The target is the bacteriophage lambda Replication protein O N-terminal domain-containing protein from Pseudodesulfovibrio.

Target sequence: MTRTKSKPRQSYKQANGAYDPKKCHTQFYHWLYNALIGRKLSGAEWAIIMYIIRNNIGYGGAPAIFRRDDVAKLTGYDPKTVSRAFSVFMKKNIIIPHESSKKAVQVNFNTVEWLD

Starting minibinder sequence: DELDREIERLLEEFRREARRLLDRAAPGLSRKRRERLLRRLEEAYDEARAASRAARGARSRKEYRYGRYYIQALIVMLDWIVEDEQQ

Modelled complex:
Amino acid sequence: MTRTKSKPRQSYKQANGAYDPKKCHTQFYHWLYNALIGRKLSGAEWAIIMYIIRNNIGYGGAPAIFRRDDVAKLTGYDPKTVSRAFSVFMKKNIIIPHESSKKAVQVNFNTVEWLD
Amino acid sequence: DELDREIERLLEEFRREARRLLDRAAPGLSRKRRERLLRRLEEAYDEARAASRAARGARSRKEYRYGRYYIQALIVMLDWIVEDEQQ
Repeated sequence: MTRTKSKPRQSYKQANGAYDPKKCHTQFYHWLYNALIGRKLSGAEWAIIMYIIRNNIGYGGAPAIFRRDDVAKLTGYDPKTVSRAFSVFMKKNIIIPHESSKKAVQVNFNTVEWLD
Repeated sequence: DELDREIERLLEEFRREARRLLDRAAPGLSRKRRERLLRRLEEAYDEARAASRAARGARSRKEYRYGRYYIQALIVMLDWIVEDEQQ
């Protein structure tokens, strides 16, 4: 059996350029994971909350502008499905308005305010 | 009280935005679509008033904030209600 040389493992830098934390990952806090994992979220609801986490928490608390058509295109869900998921999270206080804009949202860090 | 005035301000904003969007969209809609848009806006306003009543009757800060935030969410959703009828 001939020994096969493995190719050198590609580094992140070789594949993607210089590491940029804002481009490379979004912090998913343990408390946030624990608060969400036990809820019976639909696939669309998971896509929507992950979008908001990325754009709010992933940018250091920046307002997550929620443009339905952009979210629908990114997630592959139709716009009405996106609207329904958005409504669910707002009704349950999981997502709340951001102070900077009426069309921006943020994750509600006070999970005791979340409704079932 | 101050909290009640805040809620009434949000309901005024809802009505103002709904009228603005309706006036802007209605000329380009068929009669059937205009009537459906009006029904959907009325349904959203009914929901906003229910949230207002919940906020005004709140026994805690949490219940108040829930009602207030939901009215704000309904204002955001007005754009989407109109967009649905324009497509």

All structures and effects on binding are computed estimates, and none has been tested experimentally.

In trial 1, Y to R at position 70 of the starting design is predicted to be binding-neutral. Both side chains, on the binder's third helix, rest against target K91. Arginine brings a like charge near that lysine, but the retained packing may make this tolerable. The starting design remains the baseline.

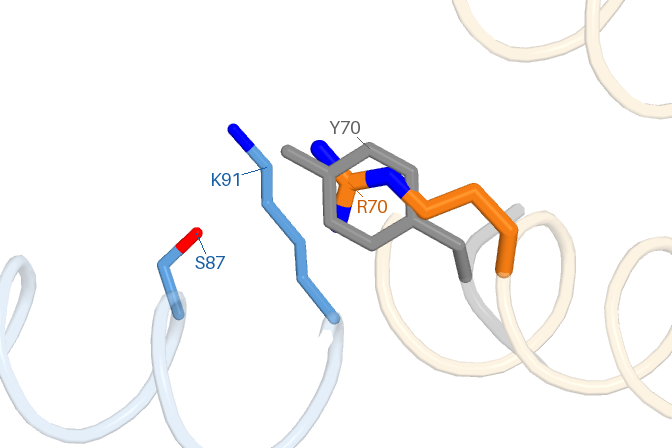
Y to R at position 70 beside target S87 and K91, with the old side chain in gray, the new one in orange and target residues in blue. Each close-up shows one of several predicted models, with close polar atoms joined by dashes; some don't hold up in repeat predictions, and the text doesn't count them.

Trial 2 pairs Y to L at position 69 with D to E at position 84, and the combination appears detrimental to modeled binding. In the baseline, binder Y69 lies against target I96 and P97, while binder D84 forms a salt bridge with target R68 and touches K80. The variant cannot be placed reliably on the target, so its contacts are unknown. Neither edit can be blamed individually, and both are dropped.

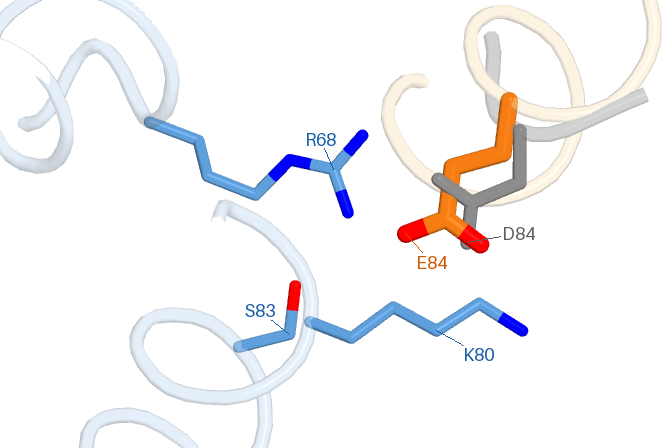
D to E at position 84, overlaid on the baseline pose near target R68, K80 and S83.

After A to G at position 73 in trial 3, the binder is predicted to hold the target more tightly than the baseline does. The alanine, in the third helix, packs against target M90, whereas glycine only grazes M90 and F86. Glycine usually costs helix stability, but removing the methyl group may let the helix settle more comfortably against this hydrophobic surface. G73 enters the baseline.

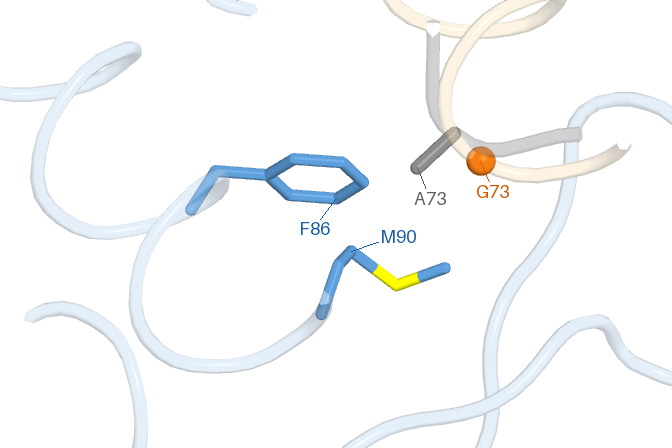
A to G at position 73, with target F86 and M90.

Under W to Q at position 80 in trial 4, computed affinity goes down sharply. The tryptophan, late in the third helix, spreads across target F66, R68, S83 and F86, and the glutamine variant has no dependable pose. A smaller, polar amide probably cannot replace a broad indole ring against aromatic residues and an arginine. W80 stays.

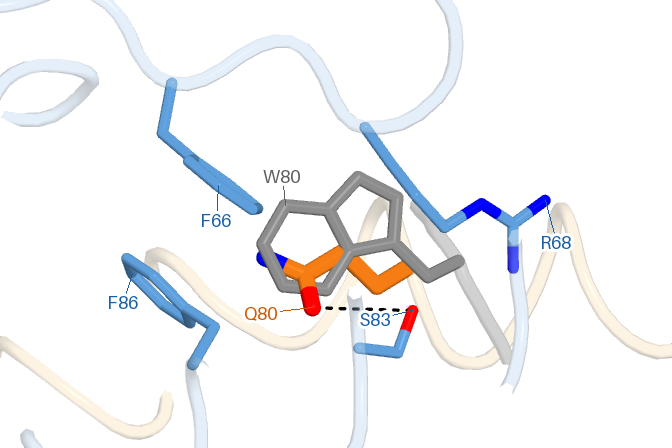
W to Q at position 80, among target F66, R68, S83 and F86.

For K to A at position 62 in trial 5, the model predicts improved binding. The lysine, early in the third helix, leans on target E113 without forming a salt bridge, and alanine makes only marginal contact there. No new interaction explains the gain, although alanine favors helices and has no long, flexible chain to immobilize. A62 is carried forward.

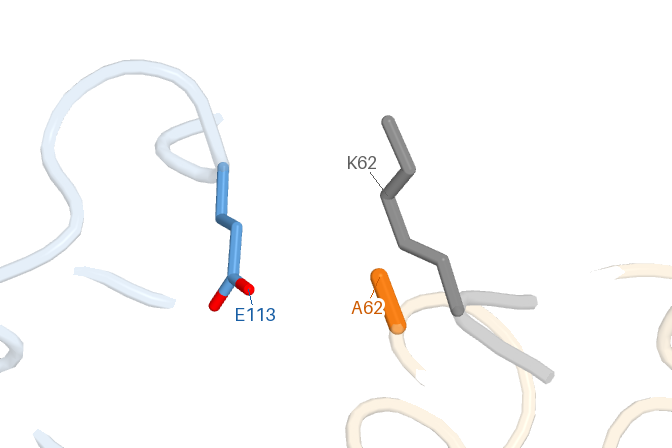
K to A at position 62, next to target E113.

Trial 6 evaluates Y to T at position 69, and the computed verdict is detrimental. The tyrosine's packing against target strand residues I96 and P97 gives way to glancing contacts with those residues, M90 and N93. Threonine is probably too short to cover this patch, and its beta-branching is poorly suited to a helix. The baseline keeps Y69.

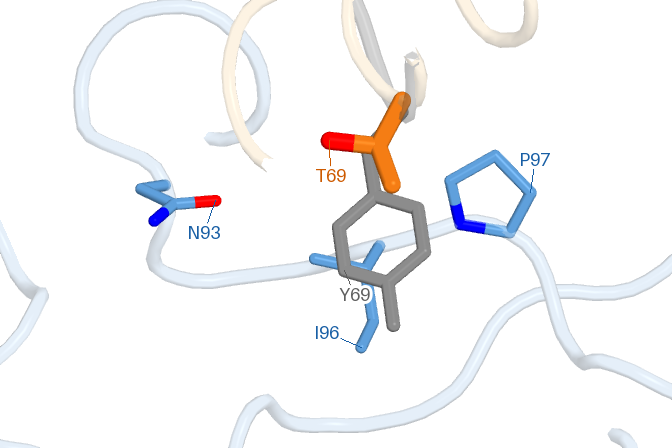
Y to T at position 69, with target N93, I96 and P97.

Applied together in trial 7, E to L at position 17 and Y to V at position 69 strongly disfavor predicted binding. Position 17, in the binder's first helix, has no persistent target contact before or after, and valine still meets target I96 and P97. Elsewhere, the salt bridge from binder D79 to target K103 disappears. That loss and another beta-branched residue at position 69 may both contribute, but the edits' effects cannot be separated. Neither is kept.

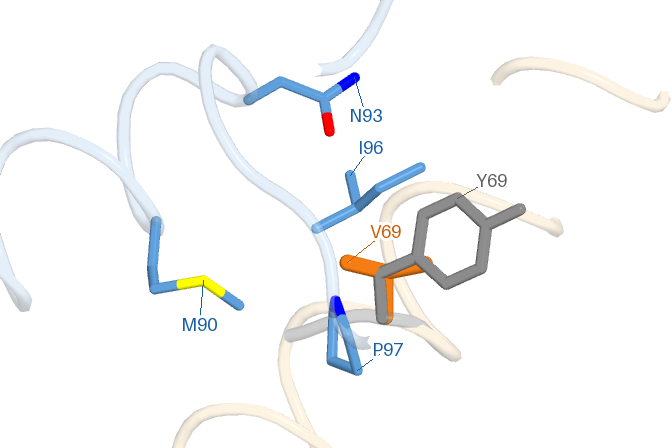
Y to V at position 69, with target M90, N93, I96 and P97.

In trial 8, L to E at position 38 with V to I at position 76 appears beneficial to modeled binding. Neither residue at position 38, in the second helix, engages the target consistently. In the third helix, isoleucine preserves the valine's contact with target F86 and also reaches K103. The extra hydrophobic bulk is a plausible source of the gain, though an indirect effect of binder E38 cannot be excluded. Both edits join the baseline.

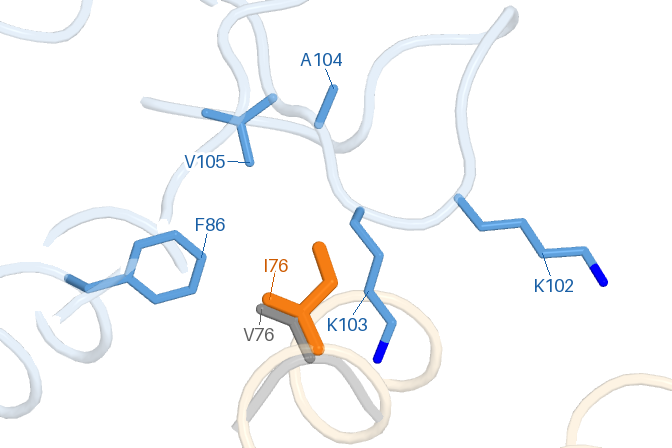
V to I at position 76, with target F86 and the stretch from K102 to V105.

After E to K at position 17 in trial 9, the binder is expected to hold on about as tightly as the baseline does. The glutamate only brushes target K103, and the lysine finds no lasting partner. Binder D79 again loses its salt bridge to K103, which suggests that this loss alone does not explain the large drop in trial 7. E17 is retained.

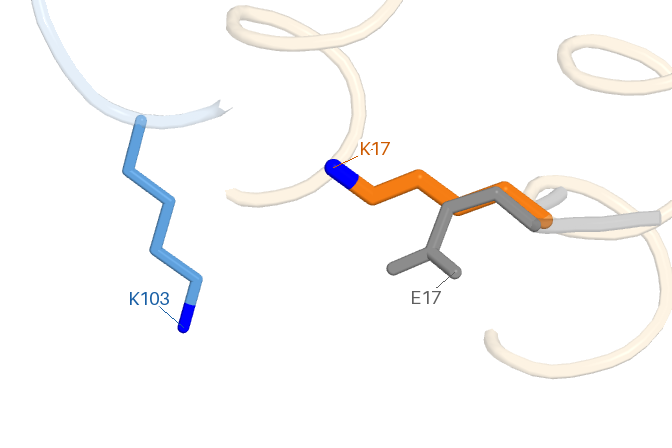
E to K at position 17, with target K103.

Under Y to E at position 69 and E to D at position 83 in trial 10, predicted affinity holds steady. Binder E69 still lies against target I96 and P97, presumably through its methylene groups. Near the end of the third helix, the shorter D83 gives up the salt bridge to target R68 and stays close to the like charge of target D69. The contacts do not explain why this carries no net cost. The baseline is unchanged.

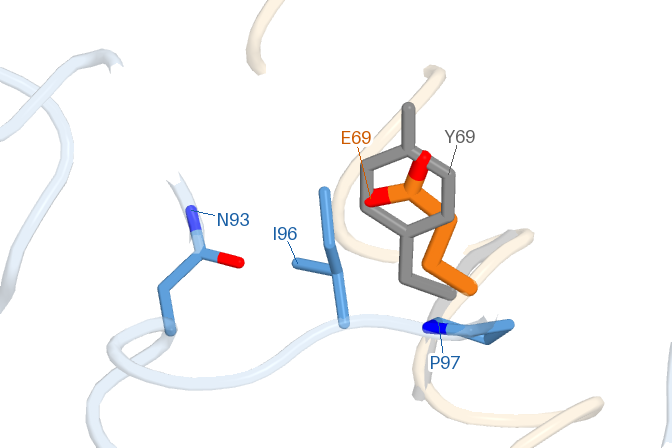
Y to E at position 69, near target N93, I96 and P97.

For W to E at position 80 in trial 11, the model predicts severely impaired binding. The indole that covers target F66, R68, S83 and F86 is gone, and no reliable bound arrangement emerges. Glutamate could in principle pair with R68, yet it fares poorly, as glutamine does, suggesting that this site depends on a large nonpolar surface. The edit is discarded.

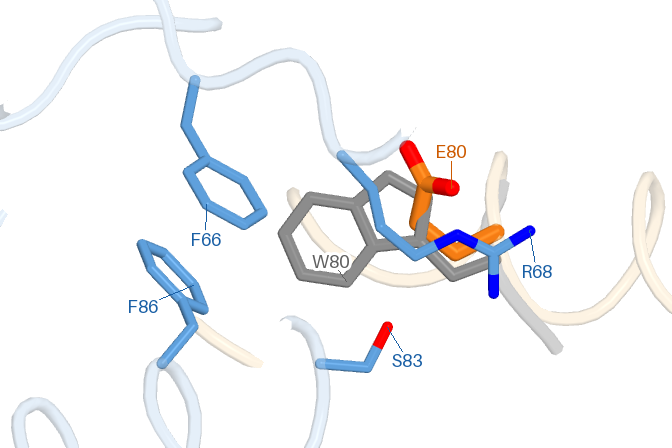
W to E at position 80, with target F66, R68, S83 and F86.

Trial 12 combines Y to K at position 69 with E to Q at position 83, and the predicted effect is detrimental. Lysine maintains contact with target I96 and P97. Glutamine removes the like-charge pairing with target D69 but reduces the salt bridge with target R68 to a hydrogen bond. Both edits make the binder more positive, which may not suit a site rich in lysine, though their separate effects are unknown. Neither is adopted.

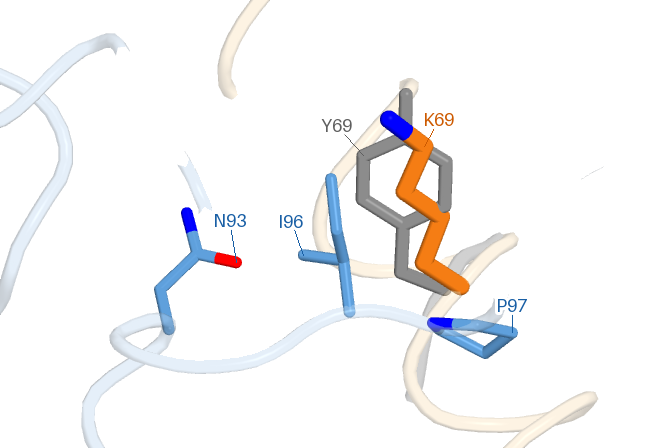
Y to K at position 69, beside target N93, I96 and P97.

Applied to the baseline in trial 13, Y to L at position 66 disfavors binding in the model. This third-helix tyrosine hydrogen-bonds to the backbone of target K91 and nestles against K91, N93 and L115. Leucine keeps the N93 and L115 contacts but loses hold of K91, probably because it lacks the tyrosine's reach and hydroxyl group. Y66 stays.

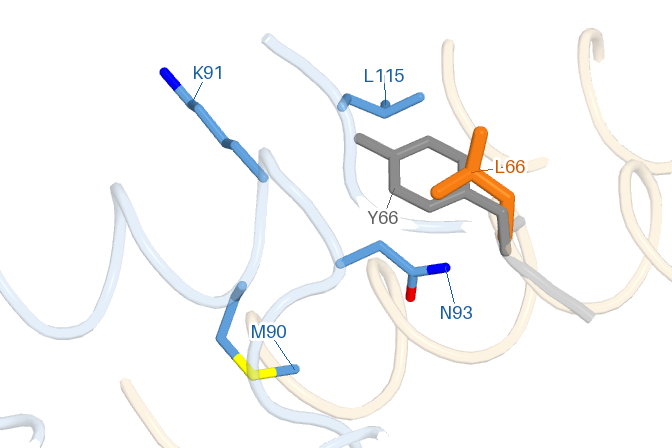
Y to L at position 66, with target M90, K91, N93 and L115.

In trial 14, Y to T at position 66 appears detrimental to predicted binding. Threonine touches target N93 and hydrogen-bonds to it, but the tyrosine's contacts with target K91 and L115 are lost. Together with the leucine result, this suggests that neither a hydrophobic group nor a hydroxyl suffices, and that the site prefers a long ring with a polar tip. The edit is not kept.

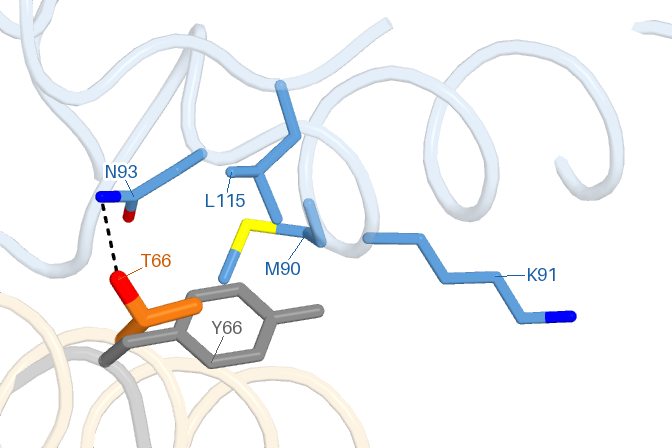
Y to T at position 66, among target M90, K91, N93 and L115.

After Q to R at position 72 in trial 15, the binder's predicted grip is about the same as the baseline's. Arginine preserves this third-helix position's contact with target P97, and adds a hydrogen bond to the backbone of target H98 and a salt bridge with E99. The cost of desolvating and ordering a long, charged side chain may cancel these additions. The baseline keeps Q72.

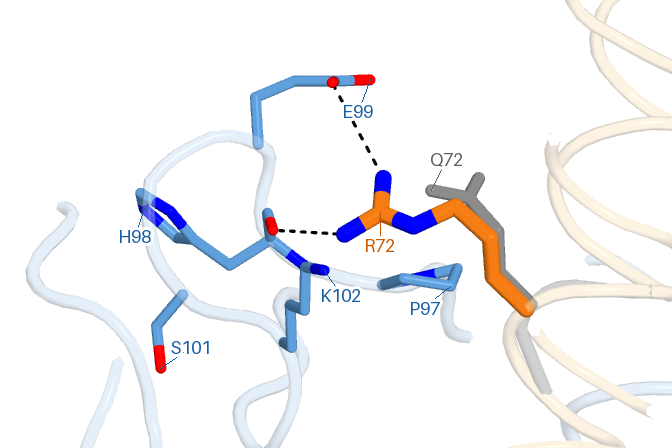
Q to R at position 72, with target P97, H98, E99, S101 and K102.

Under Y to F at position 69 and I to E at position 75 in trial 16, computed affinity is essentially unchanged. Phenylalanine covers target I96 and P97 as tyrosine does, while position 75, also in the third helix, makes no sustained target contact with either side chain. The hydroxyl of binder Y69 thus seems dispensable, unless the edits offset each other. Neither is carried forward.

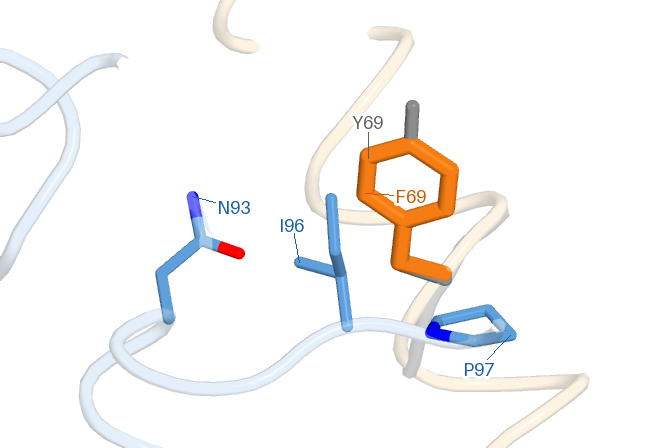
Y to F at position 69, with target N93, I96 and P97.

For Y to L at position 70 in trial 17, the prediction is improved binding. Leucine sits against target K91, as tyrosine does, so the contacts alone do not explain the gain. A compact, helix-favoring side chain may fit the lysine's aliphatic stem better than a ring, without the like charge that arginine brings in trial 1. L70 enters the baseline.

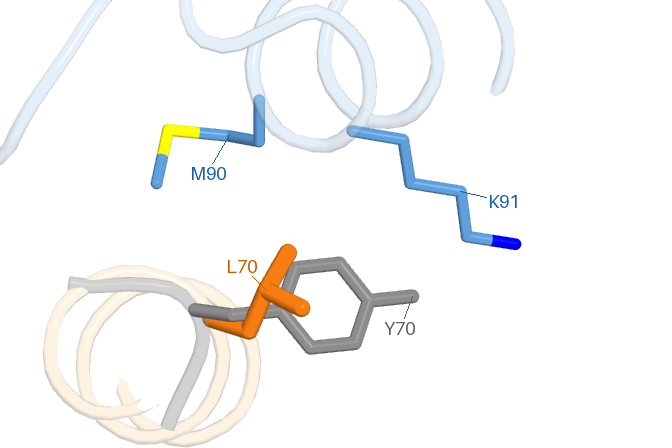
Y to L at position 70, beside target M90 and K91.

Trial 18 evaluates D to E at position 84 alone, and the computed verdict is unfavorable. Glutamate retains the salt bridge with target R68 and the contact with K80, and additionally packs against R68. No lost contact explains the decline, although the longer chain may be harder to accommodate at the end of the helix. This edit may therefore account for some of the result in trial 2. D84 stays.

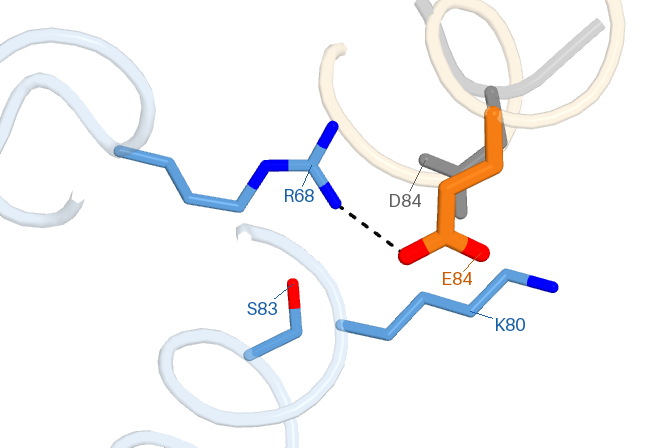
D to E at position 84, with target R68, K80 and S83.

The best design overall is the variant from trial 17. It carries L to E at position 38, K to A at position 62, Y to L at position 70, A to G at position 73 and V to I at position 76. It is predicted to bind far better than the starting design, and its interface is modeled with confidence.

Final sequence: DELDREIERLLEEFRREARRLLDRAAPGLSRKRRERLERRLEEAYDEARAASRAARGARSRAEYRYGRYLIQGLIIMLDWIVEDEQQ

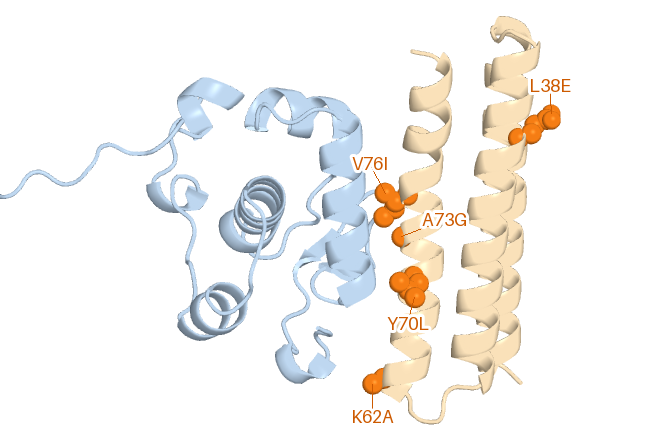
The whole final complex, with the target in pale blue, the binder in pale orange and side chains that differ from the start as orange spheres.

Against this target, the predictions favor an interface carried by the binder's third helix, with a hydrophobic center and charged edges. Binder W80 supplies a large aromatic surface for target F66, R68, S83 and F86, and binder Y66 combines ring packing with a hydrogen bond to the target K91 backbone. Between them, the favored residues are leucine at 70, glycine at 73 and isoleucine at 76, the last tested only alongside E38. Alanine is preferred to lysine at 62. Position 69 covers target I96 and P97 well as tyrosine, with phenylalanine and glutamate tolerated in paired edits.

At the edge, binder E83 and D84 pair with target R68, and aspartate is the preferred length at 84. Binder E13, R65 and D79 form salt bridges with target K102, E113 and K103, respectively, and binder M77 rests on target F86 and S87, but these positions are never varied. The predictions argue against glutamine or glutamate at 80, shorter replacements at 66 and small beta-branched residues at 69, and against assuming that an added salt bridge will strengthen binding.